Designing a minibinder for UDP-glycosyltransferase 83A1

The target is UDP-glycosyltransferase 83A1 from Pentapetalae, possibly a single domain of it.

Target sequence: MEHQLASQESRPHVLAVPFPAQGHVMPLMKLCQKIANRGIKVTFVNAEHIHAKLLVAMSDEDKKQHCIELTSIPDGLQTEEDRKKGLVESLRRTYPRNLTRLIEKINFENSDEKISCVIADTPLIGLIHDVPQKMGAELVAFQFGAAADIALVLQIPKLIQDGSLDTNGFAMKSDLISLSNEIPEWRRK

Starting binder, the first template: EINFIFIFFLFSHDFNEEDLKRLEERIYEEIEEKGYGPSAIRILKVLLEIFRELFEELQKKRKD

A model of the two together, with the target as the first chain:
Amino acid sequence: MEHQLASQESRPHVLAVPFPAQGHVMPLMKLCQKIANRGIKVTFVNAEHIHAKLLVAMSDEDKKQHCIELTSIPDGLQTEEDRKKGLVESLRRTYPRNLTRLIEKINFENSDEKISCVIADTPLIGLIHDVPQKMGAELVAFQFGAAADIALVLQIPKLIQDGSLDTNGFAMKSDLISLSNEIPEWRRK
Amino acid sequence: EINFIFIFFLFSHDFNEEDLKRLEERIYEEIEEKGYGPSAIRILKVLLEIFRELFEELQKKRKD
């Protein structure tokens, strides 16, 4: 047996993935700053157009955050008008593949600090849930919203475990609504 | 097991102490029921610390 590496405890590494729309990025970024302040490495992934805007707008407070790596992936669209009409469909096609490639690149470049957990906004869970699983990382859903939304979100892991929720995307939200008879209605069109 | 989804949220003005305790209990239940690795457990414990911290910040702002 060769010498054991006494310093094999690597820093946990989180991949944070906000839904790429106005109002979703900053709540998750605030969470990530607190995570990084506690010694956890964070890579924060935005759609390319949002990433570019974030870099221009970063405050001195944000620049003092040493442990957050900012990066980007394409969302498959070019204009905001296209995004208003087709963002979710484009994310379904592009984000699973683009996140897989990103995690592979990160893990290759950071073999001591591989991604062990993905934190993603709830609207993305149905689109990307297979990516953390096949890459050996845990998946944490991030939900920002009213208390009634929180009660529904807390049931999602149990619903997936029981087979009541399809893991293919938003098409299953009507099933979630039917399971929330005890909770205020959160239906989307 | 390793493919479970944990739910995490940033507090809103409607979120109260009972909601926080429910979330903390849910996360502890997931840890006890699943065989997470050390990195995942550390991340989940850090998230619990952050939940409590954010809740206390919001309670302070509500008083002000």

All structures and binding effects described here are computed, not measured.

What happens when the binder receives I2M, F6M, K34M and I50Q?

Result: The predicted effect is strongly negative, and the template stays. The variant has no reliable pose. In the template, Ile50 of the second helix rests against the target's Leu31, Lys34, Ile35 and Arg38, a largely nonpolar pocket that may suit glutamine poorly. Binder Phe6 makes a backbone hydrogen bond to target Ala141, while binder Ile2 and Lys34 have no steady contacts. No single substitution can be blamed.

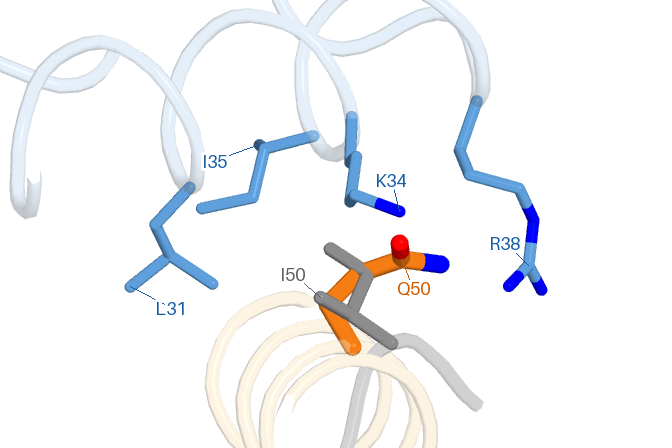
I50Q beside target Leu31, Lys34, Ile35 and Arg38, with the old side chain gray, the new one orange and target residues blue. Only one of the repeated predictions is pictured each time, with dashes for its possible hydrogen bonds; the text goes by what most predictions agree on, which may be fewer bonds.

How does the binder respond to F4I and R26E?

Result: The predicted effect is positive, and this variant becomes the template. The pose shifts, and strand position 4 trades target Gln161 for Leu139, a natural partner for isoleucine. Position 26, in the first helix, lets go of target Leu154. Binder Leu47 also gains target Ile119 and Val140, so better nonpolar packing may explain the gain.

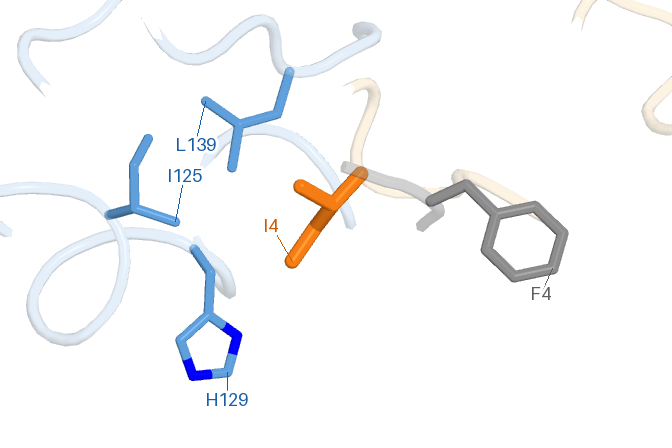
F4I near target Ile125, His129 and Leu139, with the old binder laid onto the new pose.

What do F9L and L47Y do?

Result: The prediction is essentially unchanged, so the template is kept. In a shifted pose, binder loop residue 9 keeps target Phe142 and gains Leu31, but loses Phe144 and its backbone bonds to Gln143 and Gly145. Tyr47 only grazes target Leu31, where leucine also reached Ile35, Ile119 and Val140. New packing by binder Ile7 and Leu10 may compensate.

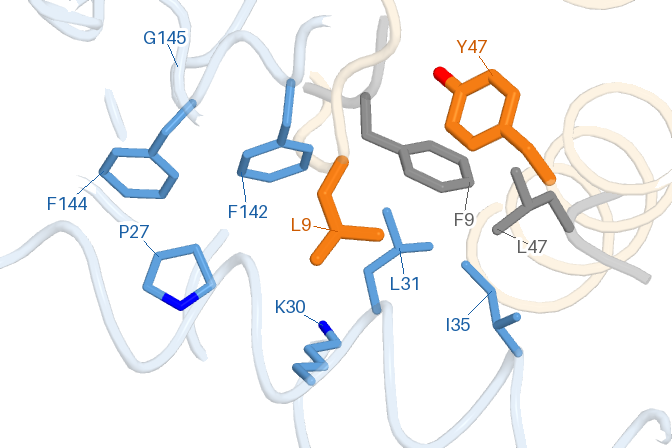
F9L and L47Y among target Leu31, Ile35, Phe142 and Phe144.

What follows from I5F with S39D?

Result: The predicted effect is neutral, and neither substitution is kept. The pose moves, and binder strand residue 5 still touches target Val140 but loses its backbone bonds to Leu139 and Ala141. Asp39, in the second helix, keeps target Pro12 and adds Ser116. These changes may offset each other.

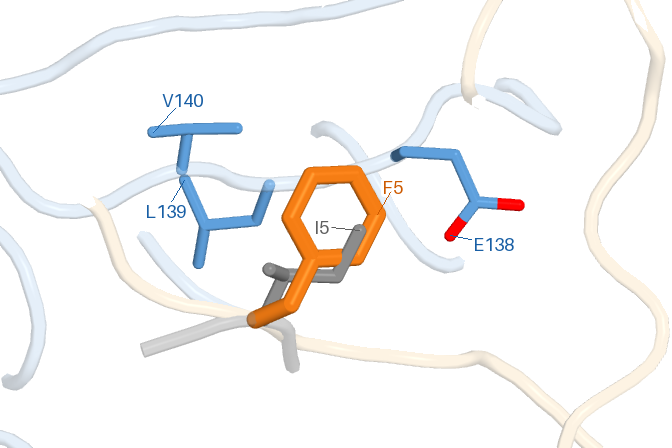
I5F beside target Glu138, Leu139 and Val140, with the old binder laid onto the new pose.

How does a variant with I2D, N3Q, V46L and L54K fare?

Result: A large negative effect is predicted, and the template stands. No dependable pose emerges. Previously, binder Ile2 touched target Gln133, Asn3 brushed Glu138 and Leu139, Val46 lay against Arg38 and Ile40, and Leu54 against Lys34. Lysine at 54 could repel that target lysine, and leucine could crowd position 46, but neither idea is tested alone.

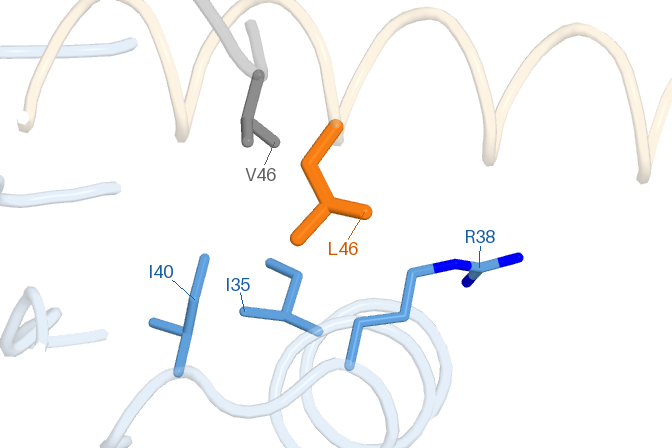
V46L beside target Ile35, Arg38 and Ile40.

What about I2Q, I7Y, I43H and L54K?

Result: The predicted effect is strongly negative, with no trustworthy pose and no change of template. Besides altering positions 2 and 54 again, this variant replaces Ile7, which packs against target Val140 and bonds to the Ala141 backbone. It also replaces Ile43, which sits among target Pro12, Val14, Ile40 and Cys117. A polar histidine plausibly fits that greasy pocket badly, though any of the substitutions could contribute.

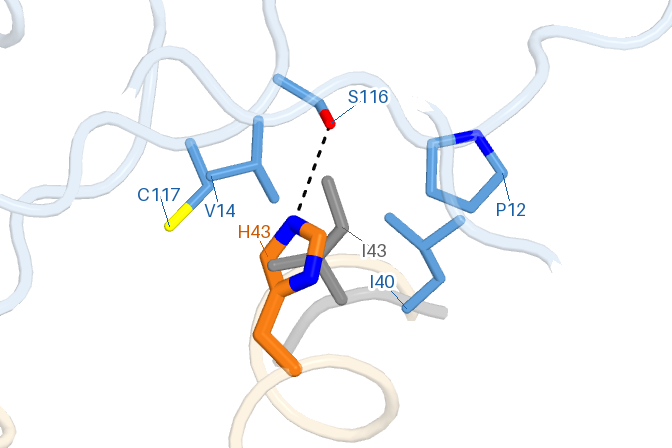
I43H among target Pro12, Val14, Ile40, Ser116 and Cys117.

What is the effect of F6V, F8P, D14L and A40V?

Result: It is predicted to be positive, and the variant takes over as template. As the pose shifts, binder residue 6 moves from target Ala141 to Ile156 and Pro157, and residue 8 from Gln143 to Val153. Val40 packs against target Ser116 and Glu138, where alanine only skimmed Glu138. Position 14 has no steady contact before or after. Binder Leu23 and Glu26 also reach target Ile150 and Leu154. The smaller side chains at 6 and 8 may let the binder settle against this target helix, but the credit is shared.

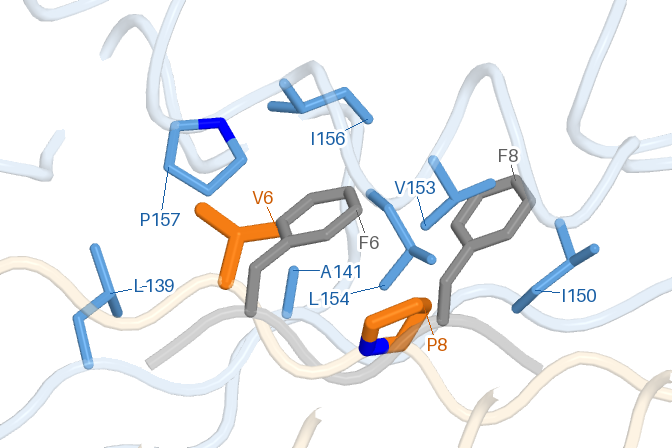
F6V and F8P near target Ala141, Val153, Ile156 and Pro157, with the old binder laid onto the new pose.

What does I5F do in this template, together with L54N?

Result: No appreciable effect is predicted, and the template remains. Binder Phe5 keeps the backbone bond to target Leu139, adds one to Ala141 and touches Val140. Asn54 replaces packing against target Lys34 with a hydrogen bond, suggesting that this position can accept a neutral polar residue. Elsewhere, binder Pro8 loses target Val153, and Arg42 loses its bond to the Gly39 backbone.

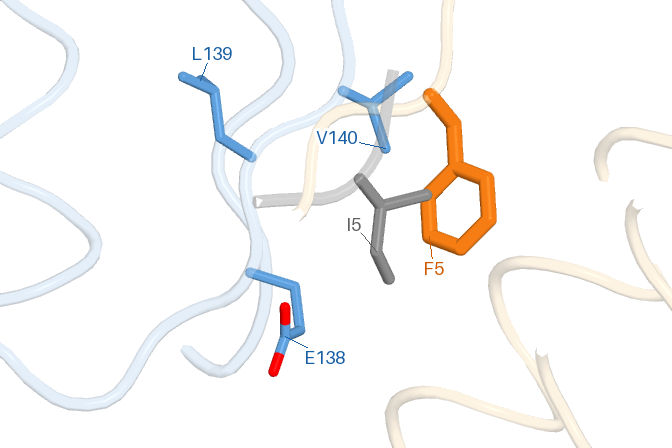
I5F beside target Glu138, Leu139 and Val140.

How do I5M and R42L compare with the template?

Result: The predicted effect is negative, so both are dropped. Binder Met5 adds a backbone bond to target Ala141. Leu42 still touches target Pro12 but cannot make arginine's hydrogen bonds to the Arg38 and Gly39 backbone. Binder Pro8, Leu23 and Glu26 also lose target Val153, Ile150 and Leu154, respectively. Since the previous variant tolerates losing the Gly39 bond and the Val153 contact, the further losses are likelier causes.

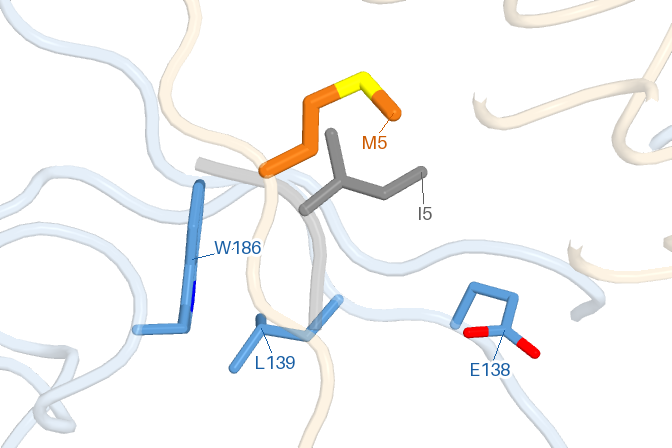
I5M near target Glu138, Leu139 and Trp186.

What comes of F9N and R22K?

Result: The predicted effect is negligible, leaving the template in place. Binder Asn9 keeps target Phe142, adds packing against Phe144, and hydrogen-bonds to the backbone of Gln143 and Phe144. Lys22 touches target Ile150 as arginine did. Losses at binder Pro8, Leu23 and Arg42 may cancel the new bonds.

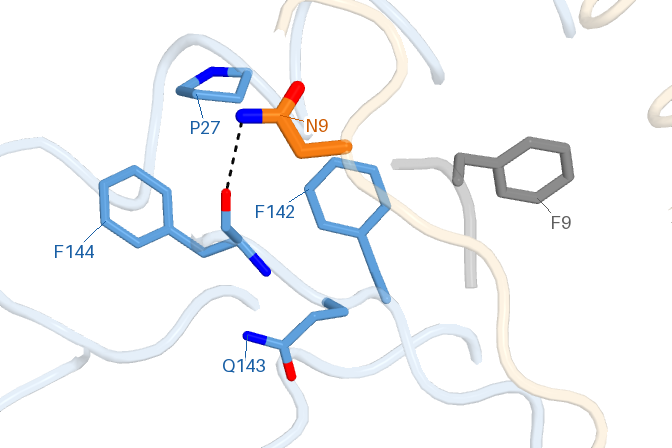
F9N near target Phe142, Gln143 and Phe144, with the old binder laid onto the new pose.

What happens with I2W, R22P, E26D and V40L?

Result: The effect is predicted to be strongly negative, and the template is retained. In a shifted pose, binder residue 2 loses its faint touch on target Gln133, residue 22 loses Ile150, and residue 26 loses Leu154. Leu40 keeps target Glu138 but not Ser116. Binder Val6 and Pro8 also leave the target helix. Proline lacks the backbone NH that a helix needs, so Pro22 may distort the binder's first helix, although it is not tested separately.

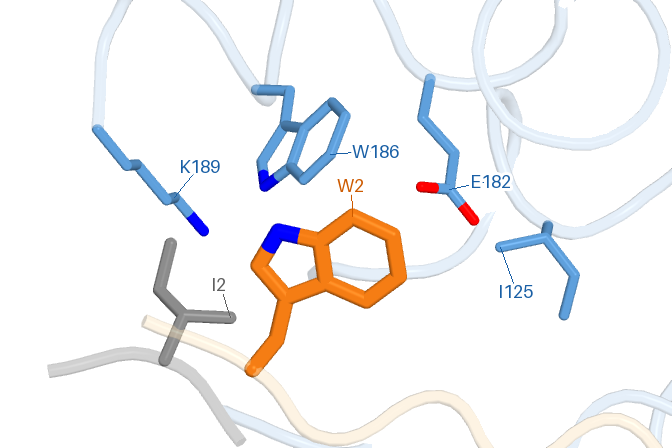
I2W with target Ile125, Glu182, Trp186 and Lys189, the old binder laid onto the new pose.

How does the binder take V6I, V46T, L47K and E53M?

Result: The predicted effect is large and negative, so the template stays. The variant finds no credible pose. In the template, Val6 meets target Ile156 and Pro157, Val46 meets Arg38 and Ile40, and Leu47 sits among Leu31, Ile35 and Ile119. Binder Glu53 forms salt bridges with target Lys34 and Arg38, which methionine cannot do. Tyrosine at 47 is tolerated in an earlier variant, so a charge in that nonpolar pocket is a likelier problem than losing leucine itself. The causes remain entangled.

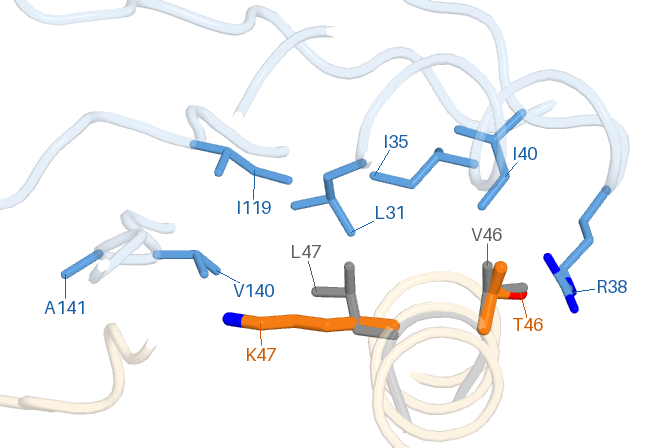
L47K and V46T near target Leu31, Ile35, Arg38, Ile40 and Ile119, with the variant laid onto the template's pose.

What do E1S and F51Q bring?

Result: A positive effect is predicted, and this becomes the template. Binder Ser1 makes a backbone hydrogen bond to target Gln133, where glutamate had no steady contact. Nearby, binder Ile2 gains target Ile160, Asn3 bonds to Glu138, and Ile4 gains Ile125, although Val6, Pro8 and Leu23 lose some packing. A better seated N-terminus may be responsible. Position 51 has no steady target contact in either form, so contacts do not explain any part it plays.

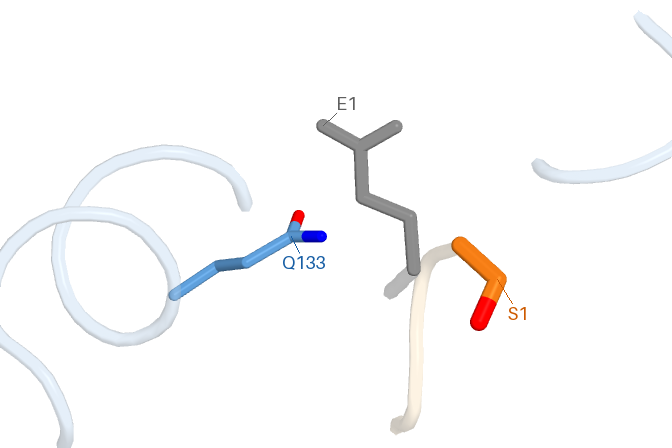
E1S beside target Gln133, with the old binder laid onto the new pose.

What changes with L14Y and Y36V?

Result: The predicted effect is neutral, and neither is carried forward. Binder loop residue 14 loses a marginal contact with target Lys189. Val36 packs against target Glu138 as tyrosine did, suggesting that this contact needs no aromatic ring. Binder Val6 and Pro8 exchange partners along the target helix.

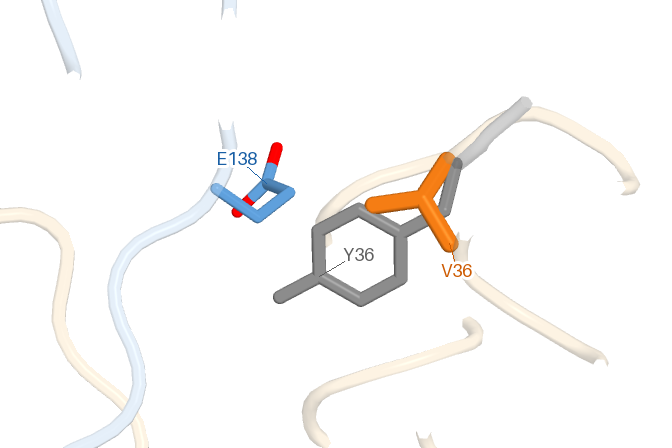
Y36V beside target Glu138.

What does F9N do when paired with S12D?

Result: The predicted effect is positive, and both substitutions are kept. Binder residue 9 leaves target Leu31, Phe142 and the Gln143 backbone for Phe144. Where Ser12 barely reached target Lys189, Asp12 lies against Gly145 and Ala146 and hydrogen-bonds to the Ala146 backbone. The binder strand slides, bringing Asn3 into a backbone pairing with target Ala141. Asp12 may anchor this arrangement, but the earlier neutral F9N variant has a different template and partner, so it does not isolate S12D.

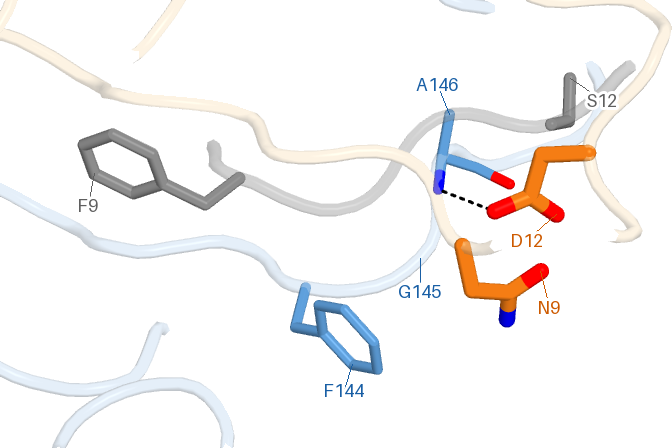
F9N and S12D near target Phe144, Gly145 and Ala146, with the old binder laid onto the new pose.

This variant is the best overall, with a confidently modelled interface and a large positive predicted effect relative to the start. It carries E1S, F4I, F6V, F8P, F9N, S12D, D14L, R26E, A40V and F51Q.

Final sequence: SINIIVIPNLFDHLFNEEDLKRLEEEIYEEIEEKGYGPSVIRILKVLLEIQRELFEELQKKRKD

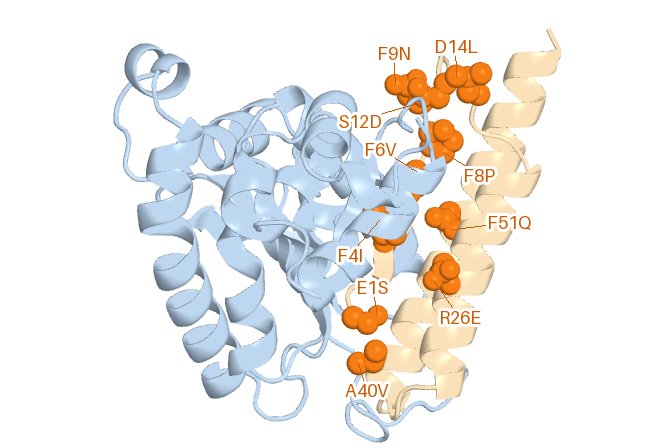
The whole final complex, with the target pale blue, the binder pale orange and side chains that differ from the start as orange spheres.

The predictions favor a binder strand whose residues 3, 5 and 7 pair with the target backbone at Ala141, Gln143 and Gly145. Aliphatic side chains at binder positions 2, 4 and 6 cover target Leu139, Ala141, Ala146, Val153, Pro157 and Ile160. The following loop suits small polar residues at 9 and 12, while Phe15, Arg22, Leu23 and Glu26 rest against target Ile150 or Leu154.

On the binder's second helix, the models favor nonpolar residues at 43, 46, 47 and 50, facing target Pro12, Val14, Leu31, Ile35, Ile40 and Ile119. Binder Glu49 pairs with target Arg38, Glu53 with both Lys34 and Arg38, and Arg42 bonds to the Arg38 backbone. Binder positions 5, 14, 36 and 39 appear more forgiving.

The predictions argue against polar or charged residues on that nonpolar helix face, lysine at 54, proline at 22, and replacing Ile2, Arg42 or Glu53. Each warning is tentative, because it comes from variants with several substitutions.